Researcher: The target is a bacterial addiction module toxin of the RelE/StbE family. The site is a mostly helical surface with a short stretch of strand.

Target sequence: MDSFDVIISPKALSQLNDYIDYLQYTLLNDQAAYNVWQDALETREQLSKVAGSLKFCAHPQLKKNGYRAIHFMRHRYLMLYRVEGTTAYVDAVYHQLQDYENTFADELKH

Starting nanobody: QVQLVETGGGLVQPGGSLRLSCTASGFSLRFADATWYRQAPGKQRELVAVISARDGSTNYTDSVRGRFTISRDNTKNMVYLQMNSLKPEDTAVYYCNVELVDSWGQGTQVTVSS

Folding the sequences together gives this model.
């Protein structure tokens, strides 16, 4: 079975933590926060199996740099990642409704 | 910004005790399972103890069972390893790790010697 090592960057983890904090401390919904954390674990596991098969992002700059997205299994979040060899590097996490491709592309210019 | 920092190591005689601490910054530990590993010179990093975020259950490698206790304090964003009845074979650099965090801290050296 082909599989990928998955590495979650500190930035991506911080973004995930911020979304979870919002659910728990602003919306006062501990169960939703827990469920999103569990979904992140499951999504990482799925990514280890499918990282080479998912479509590239549409934004030209992200596509040129090899970025793809994997959506969370049960929530409206996604991981932006790139593959090098047999390793998938998750460089960001966004909510699906954000303008995440433009936002991330702007960050890459730095 | 996301960091794990291990402290509490030192030099101790056989039979002694140490308490290691792992401080997380830049994210919250409350939902993450936490693990202590150790690495002796020339060996691969090995699992020592794990604590579940879900129910607080713990598990240990056989060589430390009954001597080491892993615990956590989510209000301080910390994980601990209480090490009792230390033996020379426990000499290693100790590292903490948590779910989804793929980086390692610098570790804390534990040396058990007469």
């Amino acid at each position: 079975m082909d599989s990928f090592d998955v590495i979650i960057s500190p930035k991506a983890l911080s973004q995930l933590n911020d979304y979870i904090d919002y659910l728990q401390y602003t919306l006062l919904n501990d169960q939703a926060a827990y469920n999103v954390w569990q979904d992140a674990l499951e999504t990482r596991e799925q990514l280890s199996k499918v990282a080479g098969s998912l479509k590239f992002c549409a934004h030209p700059q992200l596509k040129k740099n090899g970025y793809r997205a994997i959506h969370f299994m049960r929530h409206r979040y996604l991981m932006l990642y790139r593959v090098e060899g047999t390793t998938a590097y998750v460089d960001a996490v966004y909510h699906q409704l954000q303008d995440y491709e433009n936002t991330f592309a702007d960050e890459l210019k730095h | 910004q996301v960091q794990l920092v291990e402290t509490g190591g030192g030099l101790v005689q056989p039979g002694g005790s140490l308490r290691l601490s792992c401080t997380a910054s830049g994210f919250s530990l409350r939902f993450a399972d936490a693990t202590w590993y150790r690495q002796a010179p020339g060996k691969q990093r090995e699992l020592v103890a794990v604590i579940s975020a879900r129910d607080g259950s713990t598990n240990y490698t056989d060589s430390v069972r009954g001597r080491f206790t892993i615990s956590r304090d989510n209000t301080k964003n910390m994980v601990y390893l209480q090490m009792n009845s230390l033996k020379p074979e426990d000499t290693a650099v100790y590292y903490c790790n948590v779910e989804l965090v793929d980086s390692w801290g610098q570790g804390t050296q534990v040396t058990v010697s007469s």

Modeller: All structures and outcomes here are computed predictions rather than measurements. Numbering is sequential along each chain, with no antibody scheme.

Researcher: In CDR1, binder F31 rests against target I20, Q24, A33, Y34 and W37, and its backbone hydrogen-bonds to W37. After F31S, how well does the nanobody bind?

Modeller: Probably less well than before. The variant has no reliable pose, likely because serine cannot cover the surface that the ring does.

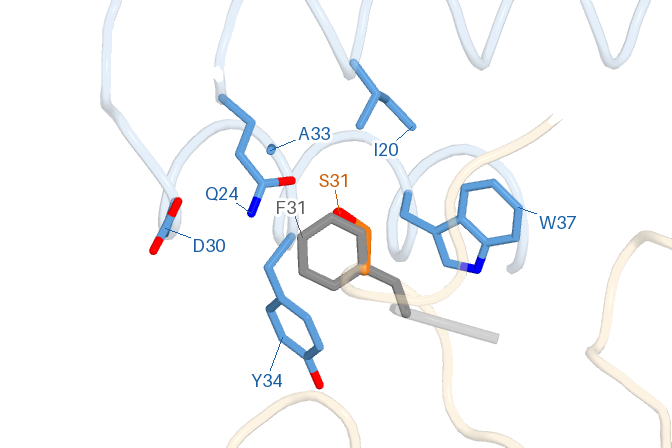
F31S near target I20, Q24, Y34 and W37, with the old side chain gray, the new one orange and target residues blue. The close-ups each come from a single predicted structure, whose polar contacts are dashed; the description keeps to bonds found in a majority of the models.

Researcher: In CDR3, binder E99 touches target L41. Does E99L disrupt association?

Modeller: Yes, predicted association is weaker, and the binder's placement becomes uncertain. Leucine would seem to suit that nonpolar neighbour, so the contact doesn't explain the loss.

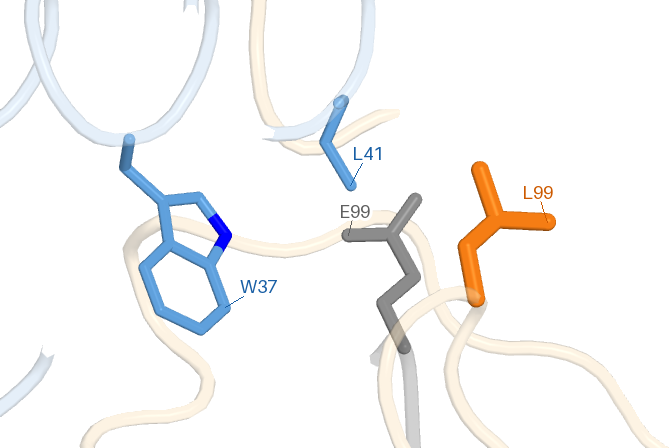
E99L beside target W37 and L41.

Researcher: Binder D102, also in CDR3, touches target I7, hydrogen-bonds to the I8 backbone and forms a salt bridge with R44. Any benefit from D102S?

Modeller: Yes, a predicted benefit, so this variant becomes the parent, the design that replacements are made on and compared with. Serine keeps both strand contacts without the salt bridge. The charge seems dispensable, though the contacts don't explain the gain.

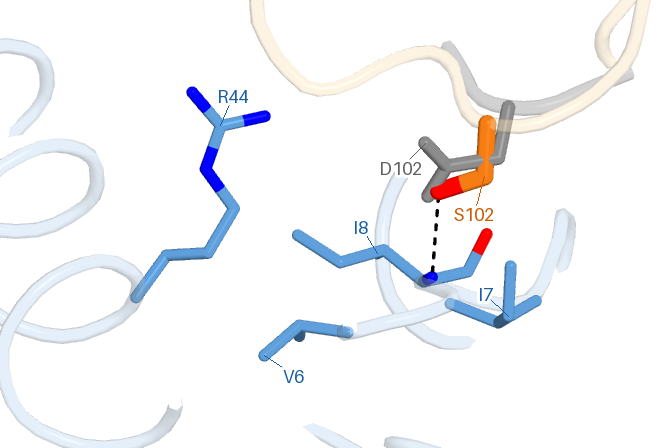
D102S with target V6, I7, I8 and R44.

Researcher: Nearby, binder L100 nestles among target L13, W37, L41 and R44. Is binding gained or reduced with L100E?

Modeller: Greatly reduced in the prediction, with no dependable pose. Burying a charge in this largely hydrophobic patch is probably costly, even with an arginine close by.

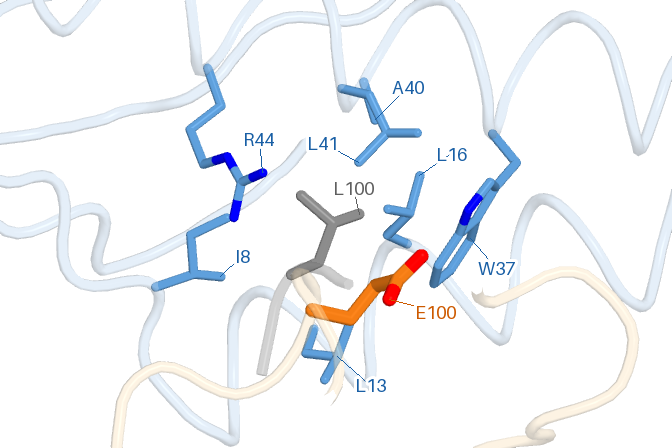
L100E, laid onto the parent's pose, among target L13, W37, L41 and R44.

Researcher: Back at binder F31, against target I20, Y34 and W37, does F31I make the nanobody stick better?

Modeller: No, predicted binding is far worse, and no clear pose emerges. Hydrophobicity alone seems insufficient, perhaps because a branched side chain cannot pack like a flat ring.

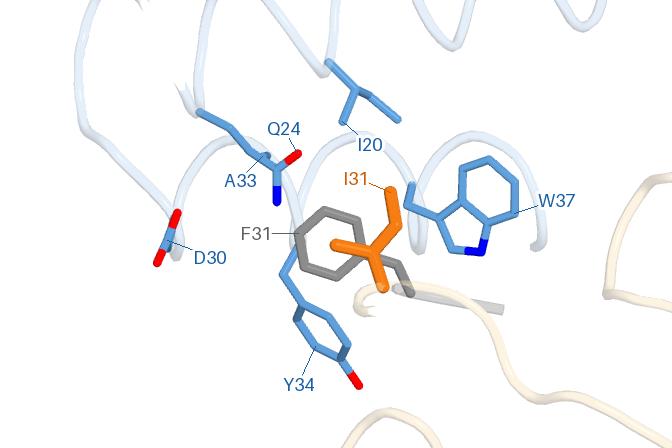
F31I near target I20, Q24, Y34 and W37.

Researcher: Does L100Q, replacing the leucine beside target L13, W37 and L41, enhance binding?

Modeller: No, it sharply reduces predicted binding and leaves the pose unresolved. Glutamine is neutral, which suggests that polarity is unwelcome here even without a charge.

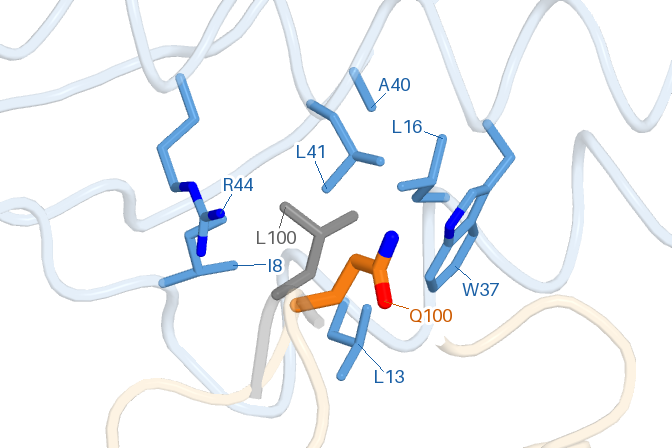
L100Q, laid onto the parent's pose, among target L13, W37, L41 and R44.

Researcher: And how well does the nanobody bind after L100P, at that same patch?

Modeller: Probably far less well, with no convincing placement. Proline lacks leucine's reach and restricts the backbone, and either could spoil the fit.

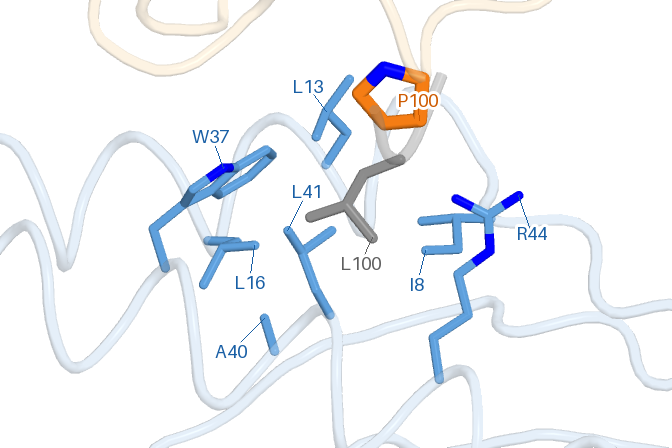
L100P with target L13, W37, L41 and R44.

Researcher: In the parent's CDR1, R30 touches target Q24. Does R30K disrupt association?

Modeller: No, predicted association is about the same. Lysine forms a salt bridge with target D30 instead, apparently an even trade. The parent keeps arginine.

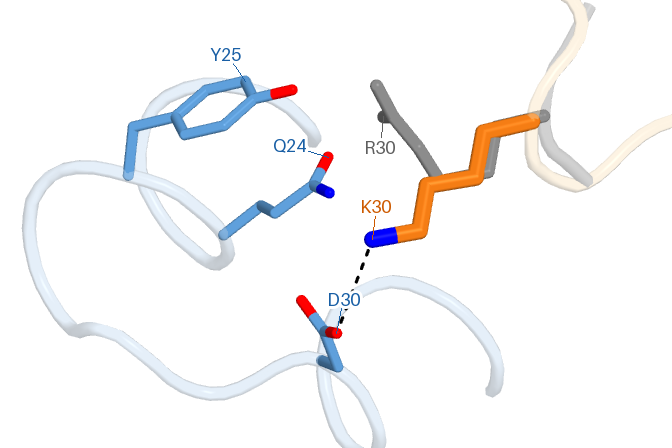
R30K near target Q24, Y25 and D30.

Researcher: Binder S102 touches target I7 and hydrogen-bonds to the I8 backbone. Any benefit from S102A?

Modeller: None. It's a large predicted liability, with no trustworthy pose. Serine and aspartate can both hydrogen-bond to the strand through their side chains, and alanine's inability to do so is the likely cause.

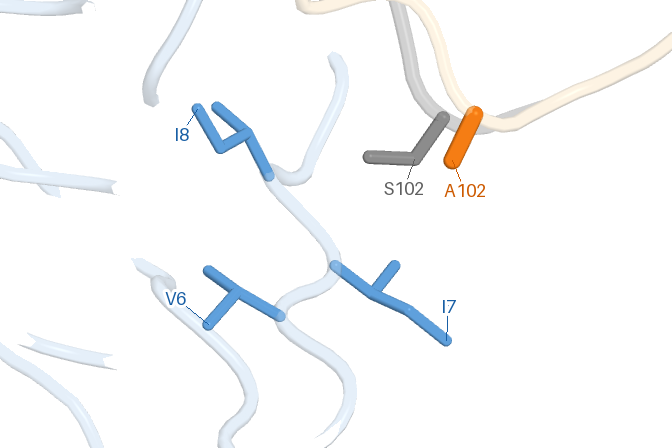
S102A beside target V6, I7 and I8.

Researcher: Binder F27, in CDR1, lies against target L13 and N17. Is binding gained or reduced with F27V?

Modeller: Reduced, as modelled. Valine touches target N17 but not L13, probably being too short. Other contacts shift too: binder G26 replaces S28 in bonding to target N17, binder R54 gains a hydrogen bond to target Y34, and binder E99 loses one to target W37.

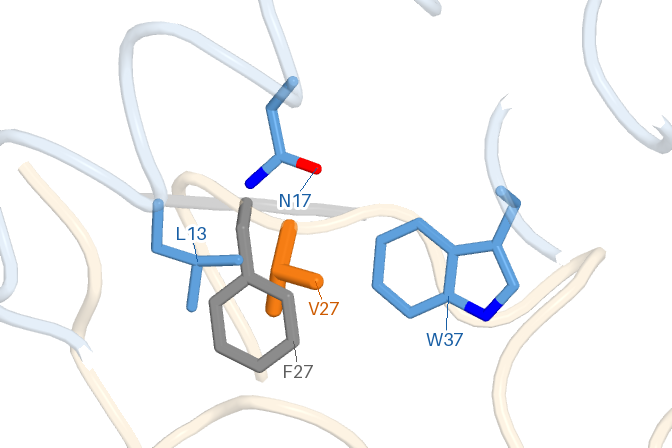
F27V with target L13, N17 and W37.

Researcher: Binder F31 still contacts target I20, Q24, A33, Y34 and W37. Does F31H make the nanobody stick better?

Modeller: Yes, predicted binding improves, and the parent now carries F31H with D102S. Histidine gives up target I20 but keeps A33, Y34 and the W37 contacts, and hydrogen-bonds to Q24. It probably supplies the flat ring that serine and isoleucine lack, plus a useful polar edge.

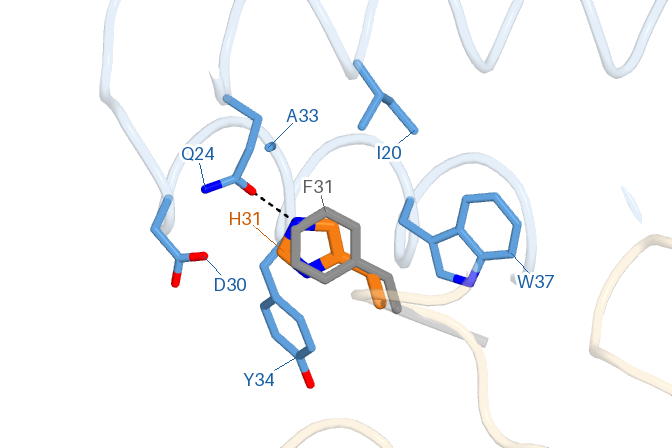
F31H near target Q24, A33, Y34 and W37.

Researcher: In this parent, L100 touches target W37, A40, L41 and R44. Does the L100F variant enhance binding?

Modeller: No, predicted binding is essentially unaltered, so leucine stays. Phenylalanine also reaches target I8, L13 and L16, and its backbone bonds to R44. Binder R30 gains salt bridges while binder V2 and F27 lose contacts, so the changes may cancel.

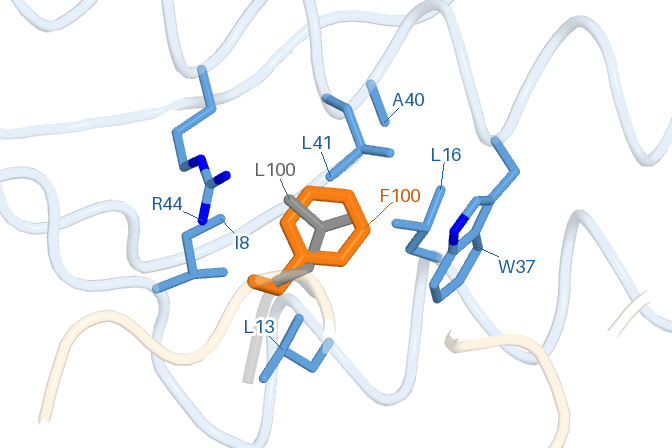
L100F among target I8, L13, L16, W37 and R44.

Researcher: Binder G26, in CDR1, only grazes target N17. How well does the nanobody bind after G26D?

Modeller: Probably better, and the replacement joins the parent. Aspartate rests against target P10. Binder Q1 now meets target I7, and binder R30 trades its hydrogen bond to target Q24 for a salt bridge with D21, while binder V2 and F27 lose contacts. The benefit may come from the loop settling differently.

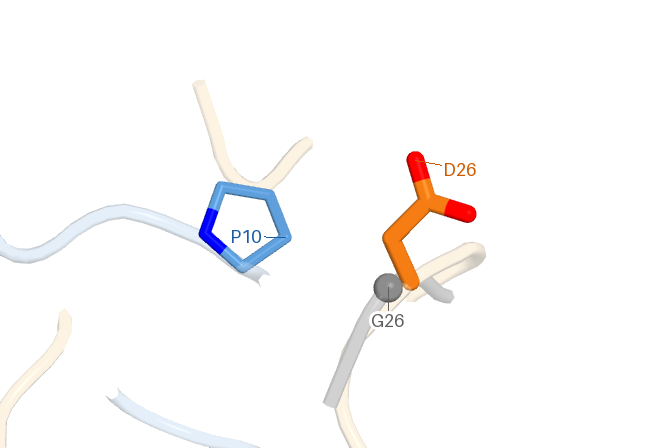
G26D beside target P10, with the old binder laid onto the new pose.

Researcher: Binder L100 now contacts target I8, L13, W37, A40, L41 and R44. Does L100W disrupt association?

Modeller: Yes, severely in the prediction. Tryptophan adds target L16 and M79, but binder S102 loses the hydrogen bond it makes to the target V6 backbone in this parent. The bulkier ring may push CDR3 off the strand.

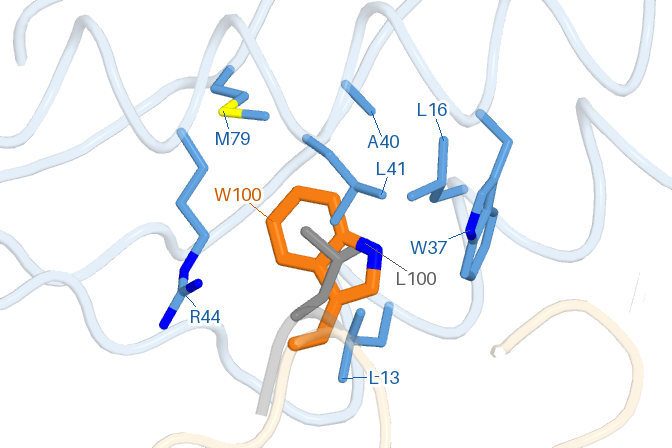
L100W among target L13, L16, W37, L41 and M79.

Researcher: Binder F27 now touches just target L13. Any benefit from F27L?

Modeller: None, it's a predicted liability. Leucine reaches target L13, N17 and W37, but binder D26, R30 and R54 lose contacts with target P10, N17 and Q31, respectively. Taken with valine, this suggests the phenyl ring helps position the surrounding interface.

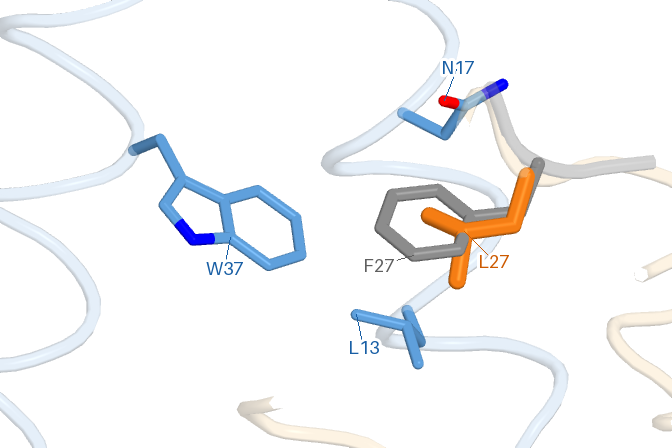
F27L near target L13, N17 and W37, with the old binder laid onto the new pose.

Researcher: Binder L29, in CDR1, has no consistent contact with the target. Is binding gained or reduced with L29I?

Modeller: Gained, as modelled, and the replacement is kept. Isoleucine makes no lasting contact either, so the contacts offer no explanation. An effect on loop shape is possible.

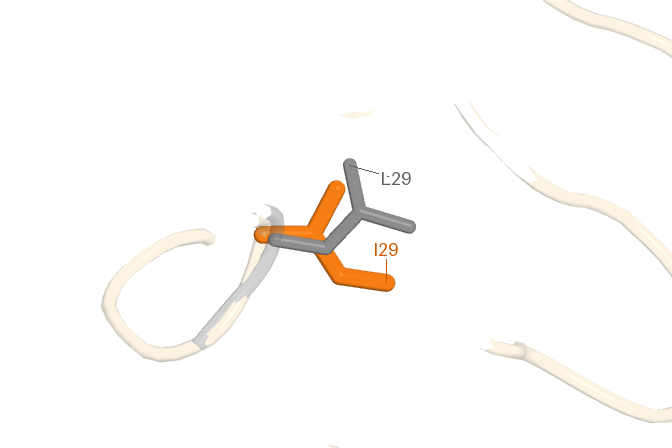
L29I, with no target residue close enough to be drawn.

Researcher: Which design is best overall?

Modeller: The one with G26D, L29I, F31H and D102S. It is predicted to bind far better than the start, with a confidently modelled interface.

Its sequence: QVQLVETGGGLVQPGGSLRLSCTASDFSIRHADATWYRQAPGKQRELVAVISARDGSTNYTDSVRGRFTISRDNTKNMVYLQMNSLKPEDTAVYYCNVELVSSWGQGTQVTVSS

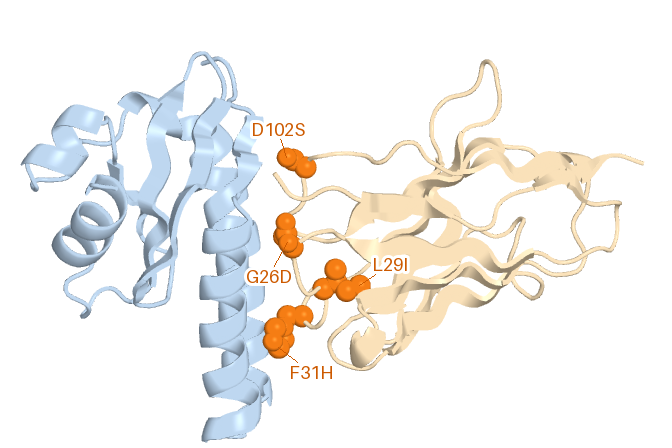
The whole final complex, with the target pale blue, the binder pale orange and side chains that differ from the start as orange spheres.

Researcher: What does this target want from a binder?

Modeller: The predictions favor three main features. Binder position 100 needs a hydrophobic side chain, leucine or phenylalanine, for the patch around target W37 and L41. Binder position 31 needs a flat ring against target W37, preferably histidine, which hydrogen-bonds to target D21 in the final design. Binder position 102 needs a small hydrogen-bonding group, best serine, for the target's strand backbone.

Around these, they favor binder D26, F27, I29 and E99, and accept arginine or lysine at 30. They argue against polar residues, proline or tryptophan at 100, removing the rings at 27 or 31, leucine at 99 and alanine at 102.